How can a small helical protein grip a surface that mixes oily side chains with charges and exposed backbone? This site on an actinomycete YCII-related domain-containing protein presents aromatic rings, prolines and leucines alongside aspartates. A binder must cover the nonpolar patches while compensating any polar groups it takes away from water.

Target sequence: MKYMLLIHPAPDADPNDFGCTPADWMAFDKAVHEAGIFASGESLQDLVTATTVRVSQTGERTITDGPFAETRELLGGYYVIDVPDLDVALDWAARCPGSRGGGGVEVRPVADYPQG

Starting minibinder, 74 residues in three helices: SAQRLLDRIFRDVARREAKGIDRRQMSNFFFYSLGAFYLRYRREHPGASDEEVEAAMRAAGRRIVREWREALAQ

Folding the sequences together gives this model.
């Protein structure tokens, strides 16, 4: 089953502690790949460069930069992992550097309905 | 929006400072760190102009890429 790990920056981070080190992030990324659970490598850059299209009732197209809705929470990154169940996904989320230092890792199941 | 500002800074700083670096691997560290910096900076400097915020964030972004590069050299 696939789960999205949504990484949220800490709004009240200690100014002397950015949370985790680059080495912590490198180690986590390596662990996810070595375990064979890495399902998607989409960078946050791909999410923030999204373009939204709206079409009026008269068929007029409006194109704006960005996702459909502007969120008030920042997304510091994400993973999609393929693991047996939620308990395993929560274990991986707890290992993610983003779960420390006042930040958080939100775990959501991916609604993936096979088309046959 | 703040998310688009983070993305623009990442693209600009990565283009200049991160040659030879796997951007996918660095990106979670970068956006997490710069996002935290942005939230703290805006709280501590509520009167700062958009230009002042962007300049501070670009400087922070360059430091973040430097930290990543230094860790790769270890």
């Amino acid at each position: 089953m696939k789960y999205m790990l949504l990484i949220h920056p800490a709004p009240d981070a200690d100014p002397n502690d950015f949370g985790c080190t680059p080495a912590d992030w490198m180690a986590f990324d390596k662990a996810v790949h070595e375990a064979g659970i890495f399902a998607s490598g989409e960078s946050l850059q791909d999410l923030v460069t999204a373009t939204t299209v709206r079409v009026s009732q008269t068929g007029e197209r409006t194109i704006t930069d960005g996702p459909f809705a502007e969120t008030r929470e920042l997304l510091g990154g994400y993973y999609v992992i393929d693991v047996p169940d939620l308990d395993v996904a929560l274990d991986w989320a707890a290992r993610c550097p983003g779960s420390r230092g006042g930040g958080g890792v939100e775990v959501r199941p991916v609604a993936d309905y096979p088309q046959g | 929006s703040a998310q688009r500002l983070l993305d623009r800074i990442f693209r600009d700083v990565a283009r200049r400072e991160a040659k030879g670096i796997d951007r996918r691997q660095m990106s979670n560290f970068f956006f997490y760190s710069l996002g935290a910096f942005y939230l703290r900076y805006r709280r501590e400097h509520p009167g700062a102009s958009d230009e002042e915020v962007e300049a501070a964030m670009r400087a922070a972004g360059r430091r973040i890429v430097r930290e990543w590069r230094e860790a790769l050299a270890q």

Nothing here is measured in a laboratory: all structures and effects on binding are a model's predictions. Each variant mutates the incumbent, the best binder so far, and its mutations are kept only if it takes the incumbent's place.

Binder Arg40, on helix 2, rests against target Pro15. What does Arg40Lys do?

Prediction: It is expected to reduce affinity greatly, and no reliable bound structure emerges. Lysine keeps the charge, so arginine's reach or its flat, hydrogen-bonding guanidinium group probably matters.

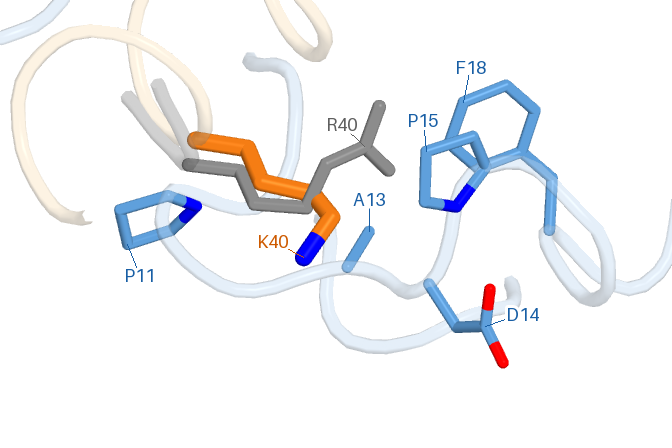
Arg40Lys, with the old side chain gray, the new one orange, and target residues including Pro11, Asp14 and Pro15 blue. Here and below, any dashes link polar atoms that lie close in one sampled model; only those that persist from model to model count as bonds in the text.

Binder Gln3 touches target Val48, Leu74 and Leu75 and hydrogen-bonds to the Leu75 backbone. Binder Arg24 forms a salt bridge with target Asp29, and binder Tyr38 meets target Leu74. How does Gln3Arg+Arg24Lys+Tyr38His fare?

Prediction: A large loss of affinity is expected. The model cannot place the binder with confidence, and the three effects cannot be separated.

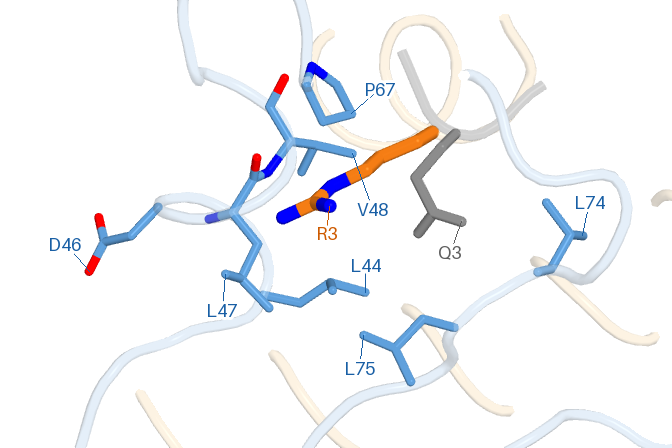
Gln3Arg, overlaid on the incumbent's pose, near target Val48, Leu74 and Leu75.

Binder Asn28, on helix 2, lies against target Ile7, Trp25 and Gly77 and hydrogen-bonds to the backbone of target Tyr78. What follows from Asn28Met?

Prediction: Affinity is expected to fall sharply, with the binding geometry unresolved. Methionine is longer and lacks the amide, so it plausibly leaves that backbone without a partner.

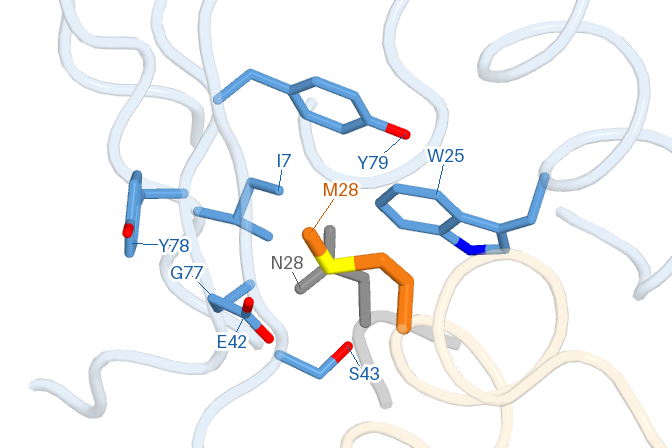
Asn28Met among target Ile7, Trp25, Gly77 and Tyr78.

Binder Arg11 touches target Gln45, binder Asn28 bonds to target Tyr78, and binder Leu39 contacts target Pro11 and Leu74. What about Arg11Pro+Asn28Trp+Leu39Phe?

Prediction: The combination is expected to reduce affinity severely and gives no dependable complex. Proline could disrupt helix 1, and either larger ring could crowd the interface.

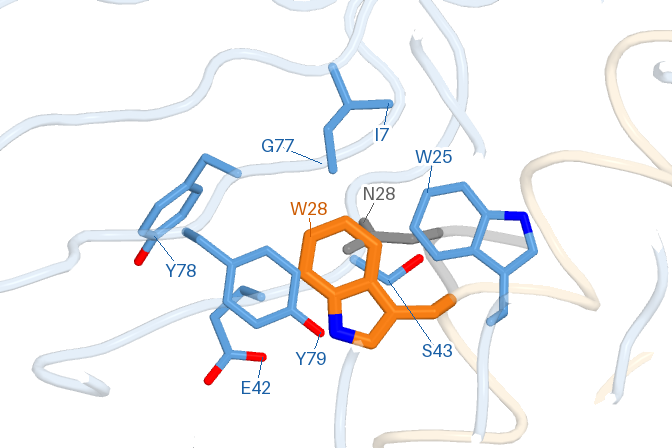
Asn28Trp beside target Ile7, Trp25 and Tyr78.

Binder Gly35, on helix 2, only grazes target Pro9 and Leu74. How does Gly35Val compare?

Prediction: Much weaker binding is expected, with no clear docking arrangement. Glycine's sparse contacts may reflect a close approach that leaves no room for a branched side chain.

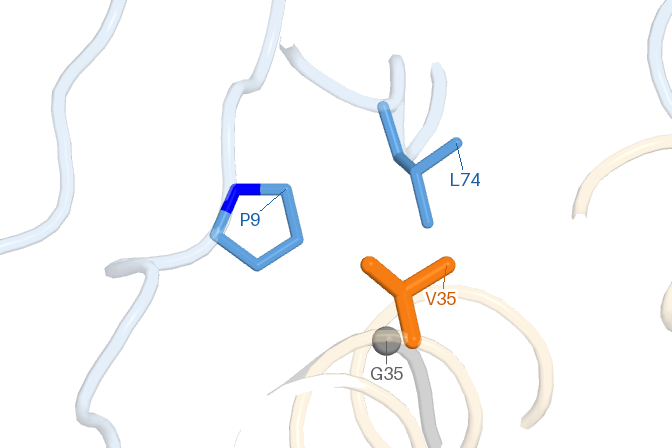
Gly35Val with target Pro9 and Leu74.

From helix 1, binder Gln3 contacts target Val48, Leu74 and Leu75, including the Leu75 backbone. What does Gln3Leu do?

Prediction: It is expected to reduce affinity. The leucine only brushes target Leu75, and binder Asn28 loses contact with target Gly77. Added hydrophobicity apparently fails to replace glutamine's reach and hydrogen bonding.

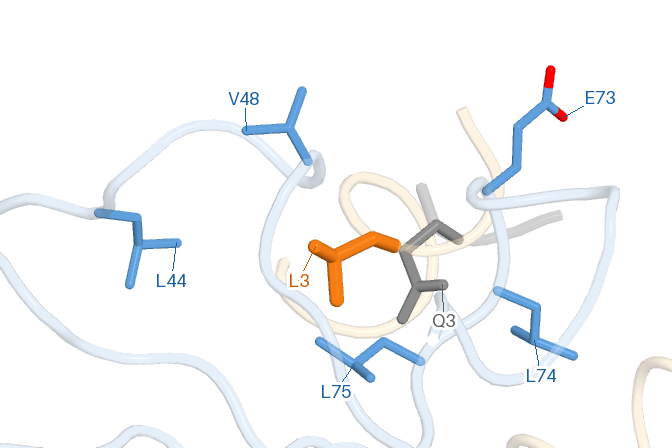
Gln3Leu near target Val48, Leu74 and Leu75.

Binder Ser27, on helix 2, makes glancing contact with target Gly76. What is the effect of Ser27Asn?

Prediction: A steep drop in affinity is expected, and the binder's placement becomes uncertain. Serine's contacts do not explain this, although space may be tight.

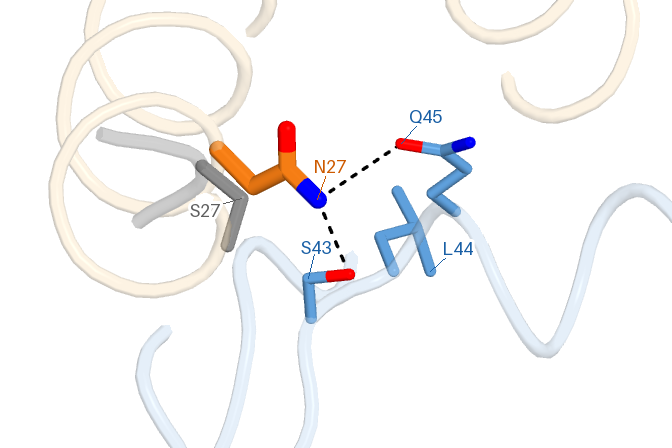
Ser27Asn beside target Ser43, Leu44 and Gln45.

Binder Gly35 lightly touches target Pro9 and Leu74. What happens with Gly35Leu?

Prediction: This too is expected to reduce affinity greatly, leaving no trustworthy pose. Leucine suits helices better than valine does, so bulk is the likelier shared problem.

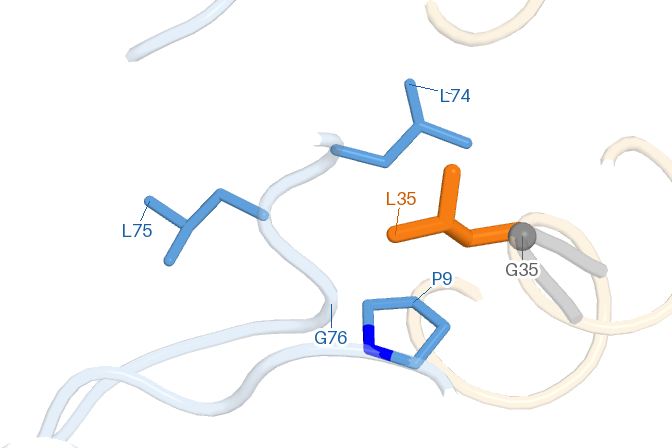
Gly35Leu, overlaid on the incumbent's pose, near target Pro9, Leu74 and Gly76.

Binder Tyr32 nestles among target Ile7, His8, Pro9, Trp25 and Gly98, hydrogen-bonding to the target backbone at Gly76 and Arg100. Binder Arg43 bonds to the backbone of target Pro11 and pairs with target Asp12, while binder Gln3 bonds to target Leu75. How does Gln3Ile+Tyr32Gln+Arg43Tyr fare?

Prediction: Far lower affinity is expected, without a credible complex. Removing an embedded ring, a salt bridge and a bonding amide offers several possible causes.

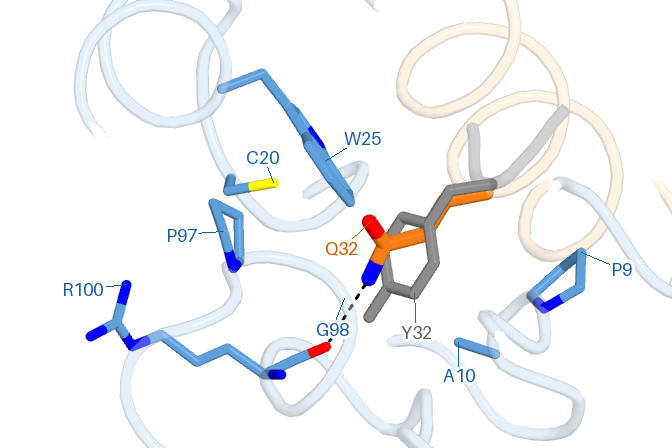
Tyr32Gln among target Pro9, Trp25, Gly98 and Arg100.

Binder Trp68, on helix 3, covers target Pro22, Trp25 and Met26, while binder Arg11 and Asn28 engage target Gln45 and Tyr78, respectively. What comes of Arg11Thr+Asn28Gln+Trp68Arg?

Prediction: Together they are expected to reduce affinity sharply, and the pose is uncertain. Glutamine may overshoot the backbone bond, or arginine may suit the nonpolar patch poorly.

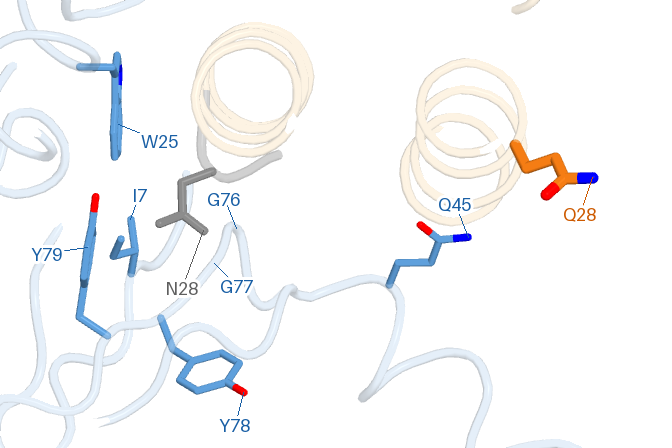
Asn28Gln, overlaid on the incumbent's pose, near target Ile7, Trp25 and Tyr78.

Binder Ala36 skims target Pro9, Ala10 and Ala13. Binder Gln3 and Trp68 contact the patches around target Leu75 and Trp25, respectively. What does Gln3Tyr+Ala36Met+Trp68Tyr do?

Prediction: Affinity is expected to decline greatly, with no reliable interface to inspect. Crowding at binder position 3 or 36 is possible, as is thinner coverage from position 68.

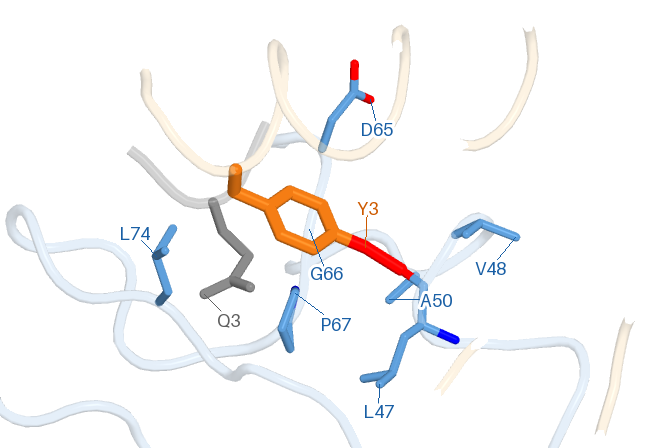
Gln3Tyr near target Val48, Asp65 and Leu74.

Binder Leu72, near the end of helix 3, leans on target Met26. How does Leu72Phe compare?

Prediction: Binding is expected to weaken greatly, and the model finds no convincing arrangement. Both side chains are hydrophobic, so the contact alone gives no explanation; perhaps the rigid ring fits poorly.

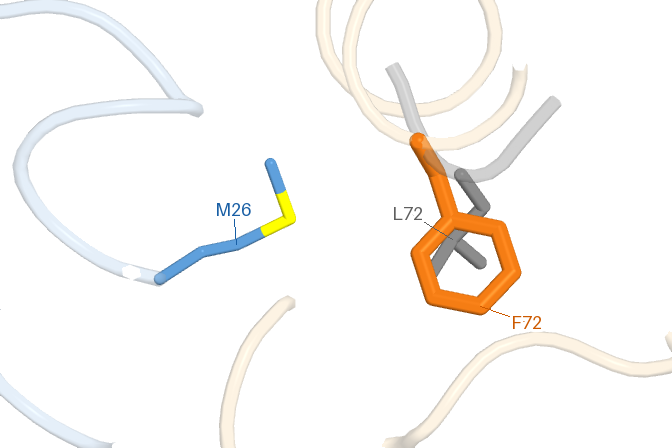
Leu72Phe beside target Met26.

Binder Tyr38, on helix 2, lies against target Leu74. What follows from Tyr38Leu?

Prediction: The mutation is expected to reduce affinity, and the bound geometry is in doubt. Leucine may not span the distance that the ring covers.

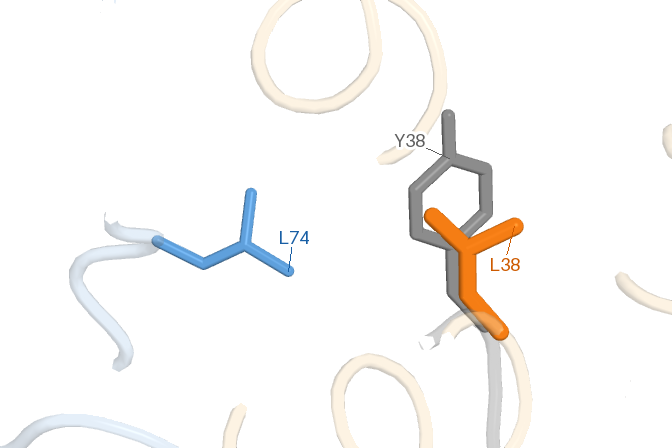
Tyr38Leu beside target Leu74.

Binder Phe29 contacts target Thr21, Pro22 and Trp25, binder Tyr32 occupies the pocket by target Pro9 and Trp25, and binder Ala36 grazes target Ala10 and its neighbors. What about Phe29Trp+Tyr32Phe+Ala36Ser?

Prediction: This variant is expected to enhance affinity and replaces the starting design as incumbent. Binder Trp29 keeps the same partners. Binder Phe32 loses tyrosine's hydrogen bonds but adds target Ala10 and Phe18 to its contacts. Binder Ser36 touches both and hydrogen-bonds to the Ala10 backbone. Fuller engagement of this target loop may outweigh losses that include binder Gln3's backbone bond, though no single mutation can be credited.

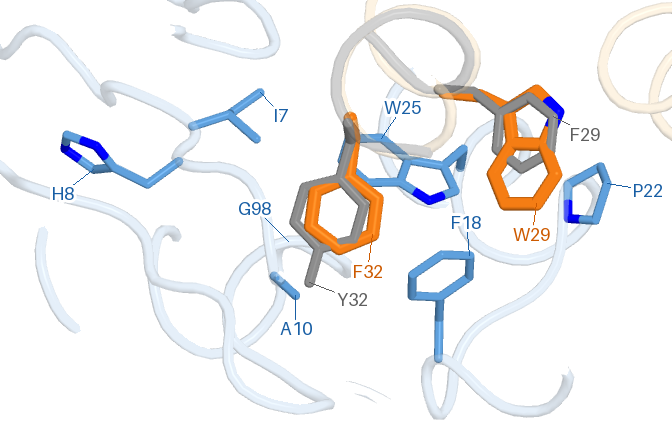
Tyr32Phe and Phe29Trp among target Ala10, Phe18, Pro22 and Trp25.

Binder Ser33, on helix 2, just reaches target Phe18. What is the effect of Ser33Ala?

Prediction: Enhanced affinity is expected, making this the incumbent. Alanine's own contact stays light, but binder Trp29 now meets target Phe18, while binder Gln25 loses a hydrogen bond to target Asp29 and helix 1 sheds some contacts. Alanine probably steadies the helix and suits an aromatic neighbor better than a hydroxyl does.

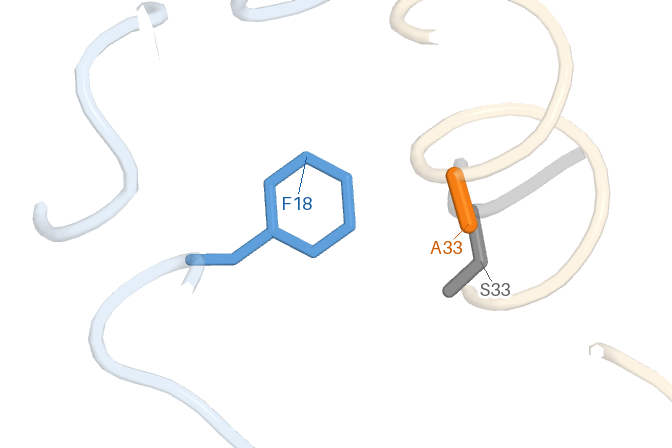
Ser33Ala beside target Phe18.

Binder Gln25, on helix 2, rests on target Asp29. What does Gln25Arg do?

Prediction: It is expected to reduce affinity. A salt bridge to Asp29 forms and helix 1 gains contacts, but binder Phe32 loses target Ile7 and binder Trp68 loses target Trp25. The new charge pair may come at the expense of central packing.

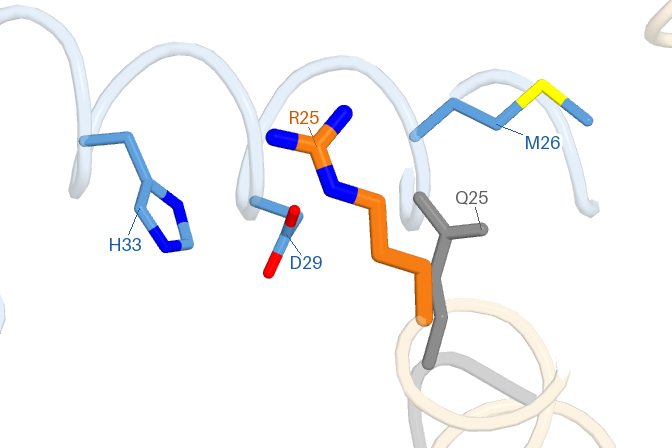
Gln25Arg near target Met26, Asp29 and His33.

Binder Trp29 sits against target Phe18, Pro22 and Trp25. How does Trp29Lys fare?

Prediction: A large reduction in affinity is expected, with no dependable pose. This nonpolar pocket accommodates phenylalanine or tryptophan, whereas lysine would likely underfill it and bury a charge.

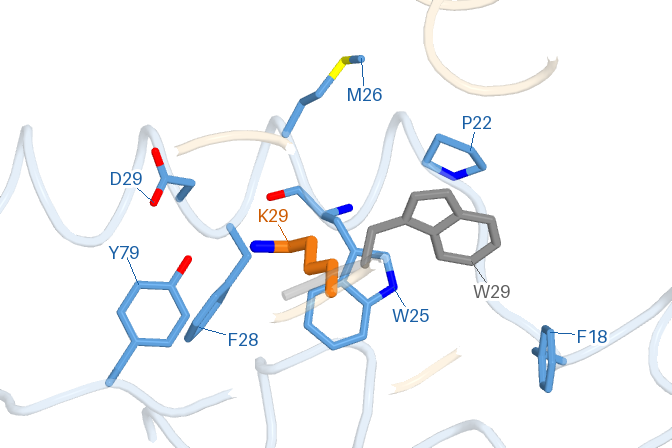
Trp29Lys, overlaid on the incumbent's pose, among target Phe18, Pro22 and Trp25.

Binder Ala60, on helix 3, has no consistent contact with the target. What happens with Ala60Met?

Prediction: The mutation is expected to enhance affinity and joins the incumbent. Methionine reaches target Phe18, while binder Phe32 trades that contact for target His8. Binder Phe37 gains target Pro15, and binder Arg40 bonds to the backbone of target Asp12. The longer, flexible side chain seems to fill space beside the loop.

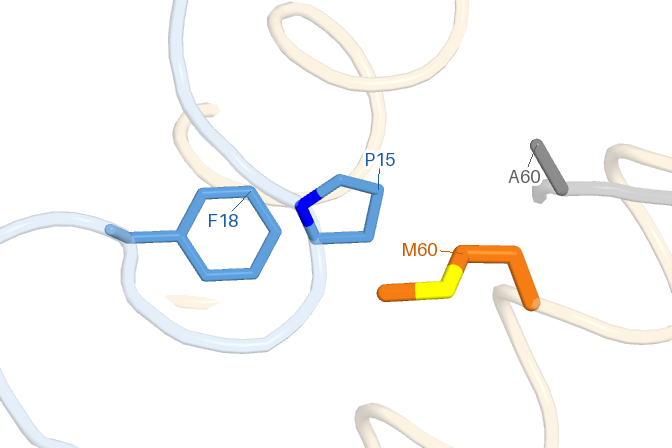
Ala60Met with target Pro15 and Phe18.

Binder Leu6 now has no regular target partner, binder Asp7 touches target Gln45, and binder Trp68 covers target Pro22, Trp25 and Met26. What comes of Leu6Met+Asp7Tyr+Trp68Met?

Prediction: The set is expected to reduce affinity greatly. Binder Met6 gains target Leu74 and binder Tyr7 adds target Val48, but binder Met68 retains only Pro22. Binder Asn28 also loses target Ile7 and its bond to target Tyr78. Peripheral gains apparently cannot repay these central losses, though the responsible mutation is not isolated.

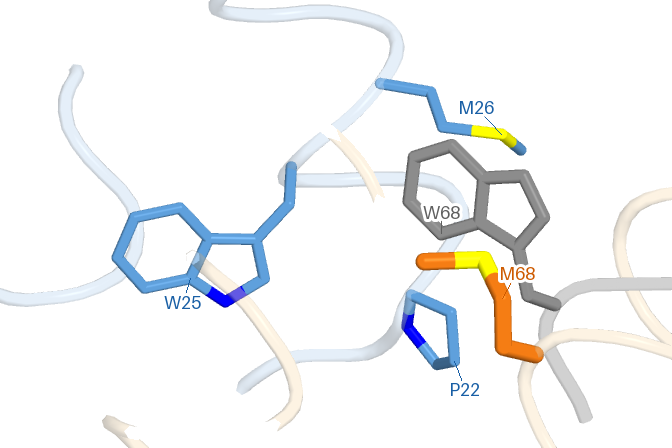
Trp68Met beside target Pro22, Trp25 and Met26.

The best design carries Phe29Trp+Tyr32Phe+Ser33Ala+Ala36Ser+Ala60Met. Its interface is modelled with confidence, and its predicted affinity is far better than that of the starting design.

Final sequence: SAQRLLDRIFRDVARREAKGIDRRQMSNWFFFALGSFYLRYRREHPGASDEEVEAAMRAMGRRIVREWREALAQ

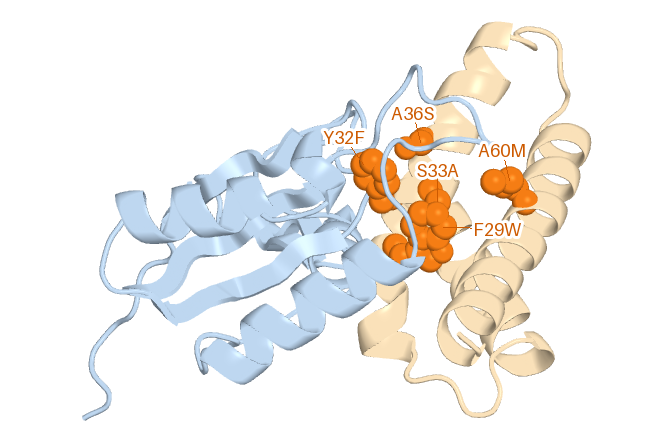
The final complex, with the target pale blue, the binder pale orange and side chains that differ from the start as orange spheres.

The predictions favor a binder whose helix 2 carries the interface, setting aromatic rings at positions 29 and 32 against target Trp25. They favor surrounding target Phe18 with binder Trp29, small residues at 33 and 36, and methionine at 60. On helix 3, they favor keeping Trp68 and Leu72 over the nonpolar patch at target Met26.

The preferred polar groups largely address the target's backbone: binder Asn28 bonds to target Tyr78, and binder Ser36, Arg40 and Arg43 bond along the target loop from Ala10 to Ala13. Binder Arg4, Arg24 and Arg43 also pair with target Asp65, Asp29 and Asp12, although their individual worth is untested.

On the binder, the predictions argue against enlarging Gly35 or Ser27, placing a charge at 29, making position 28 hydrophobic, or exchanging Gln3 or Tyr38 for leucine. They also disfavor the seemingly mild lysine at 40 and phenylalanine at 72, as well as any new contact gained at the cost of central packing.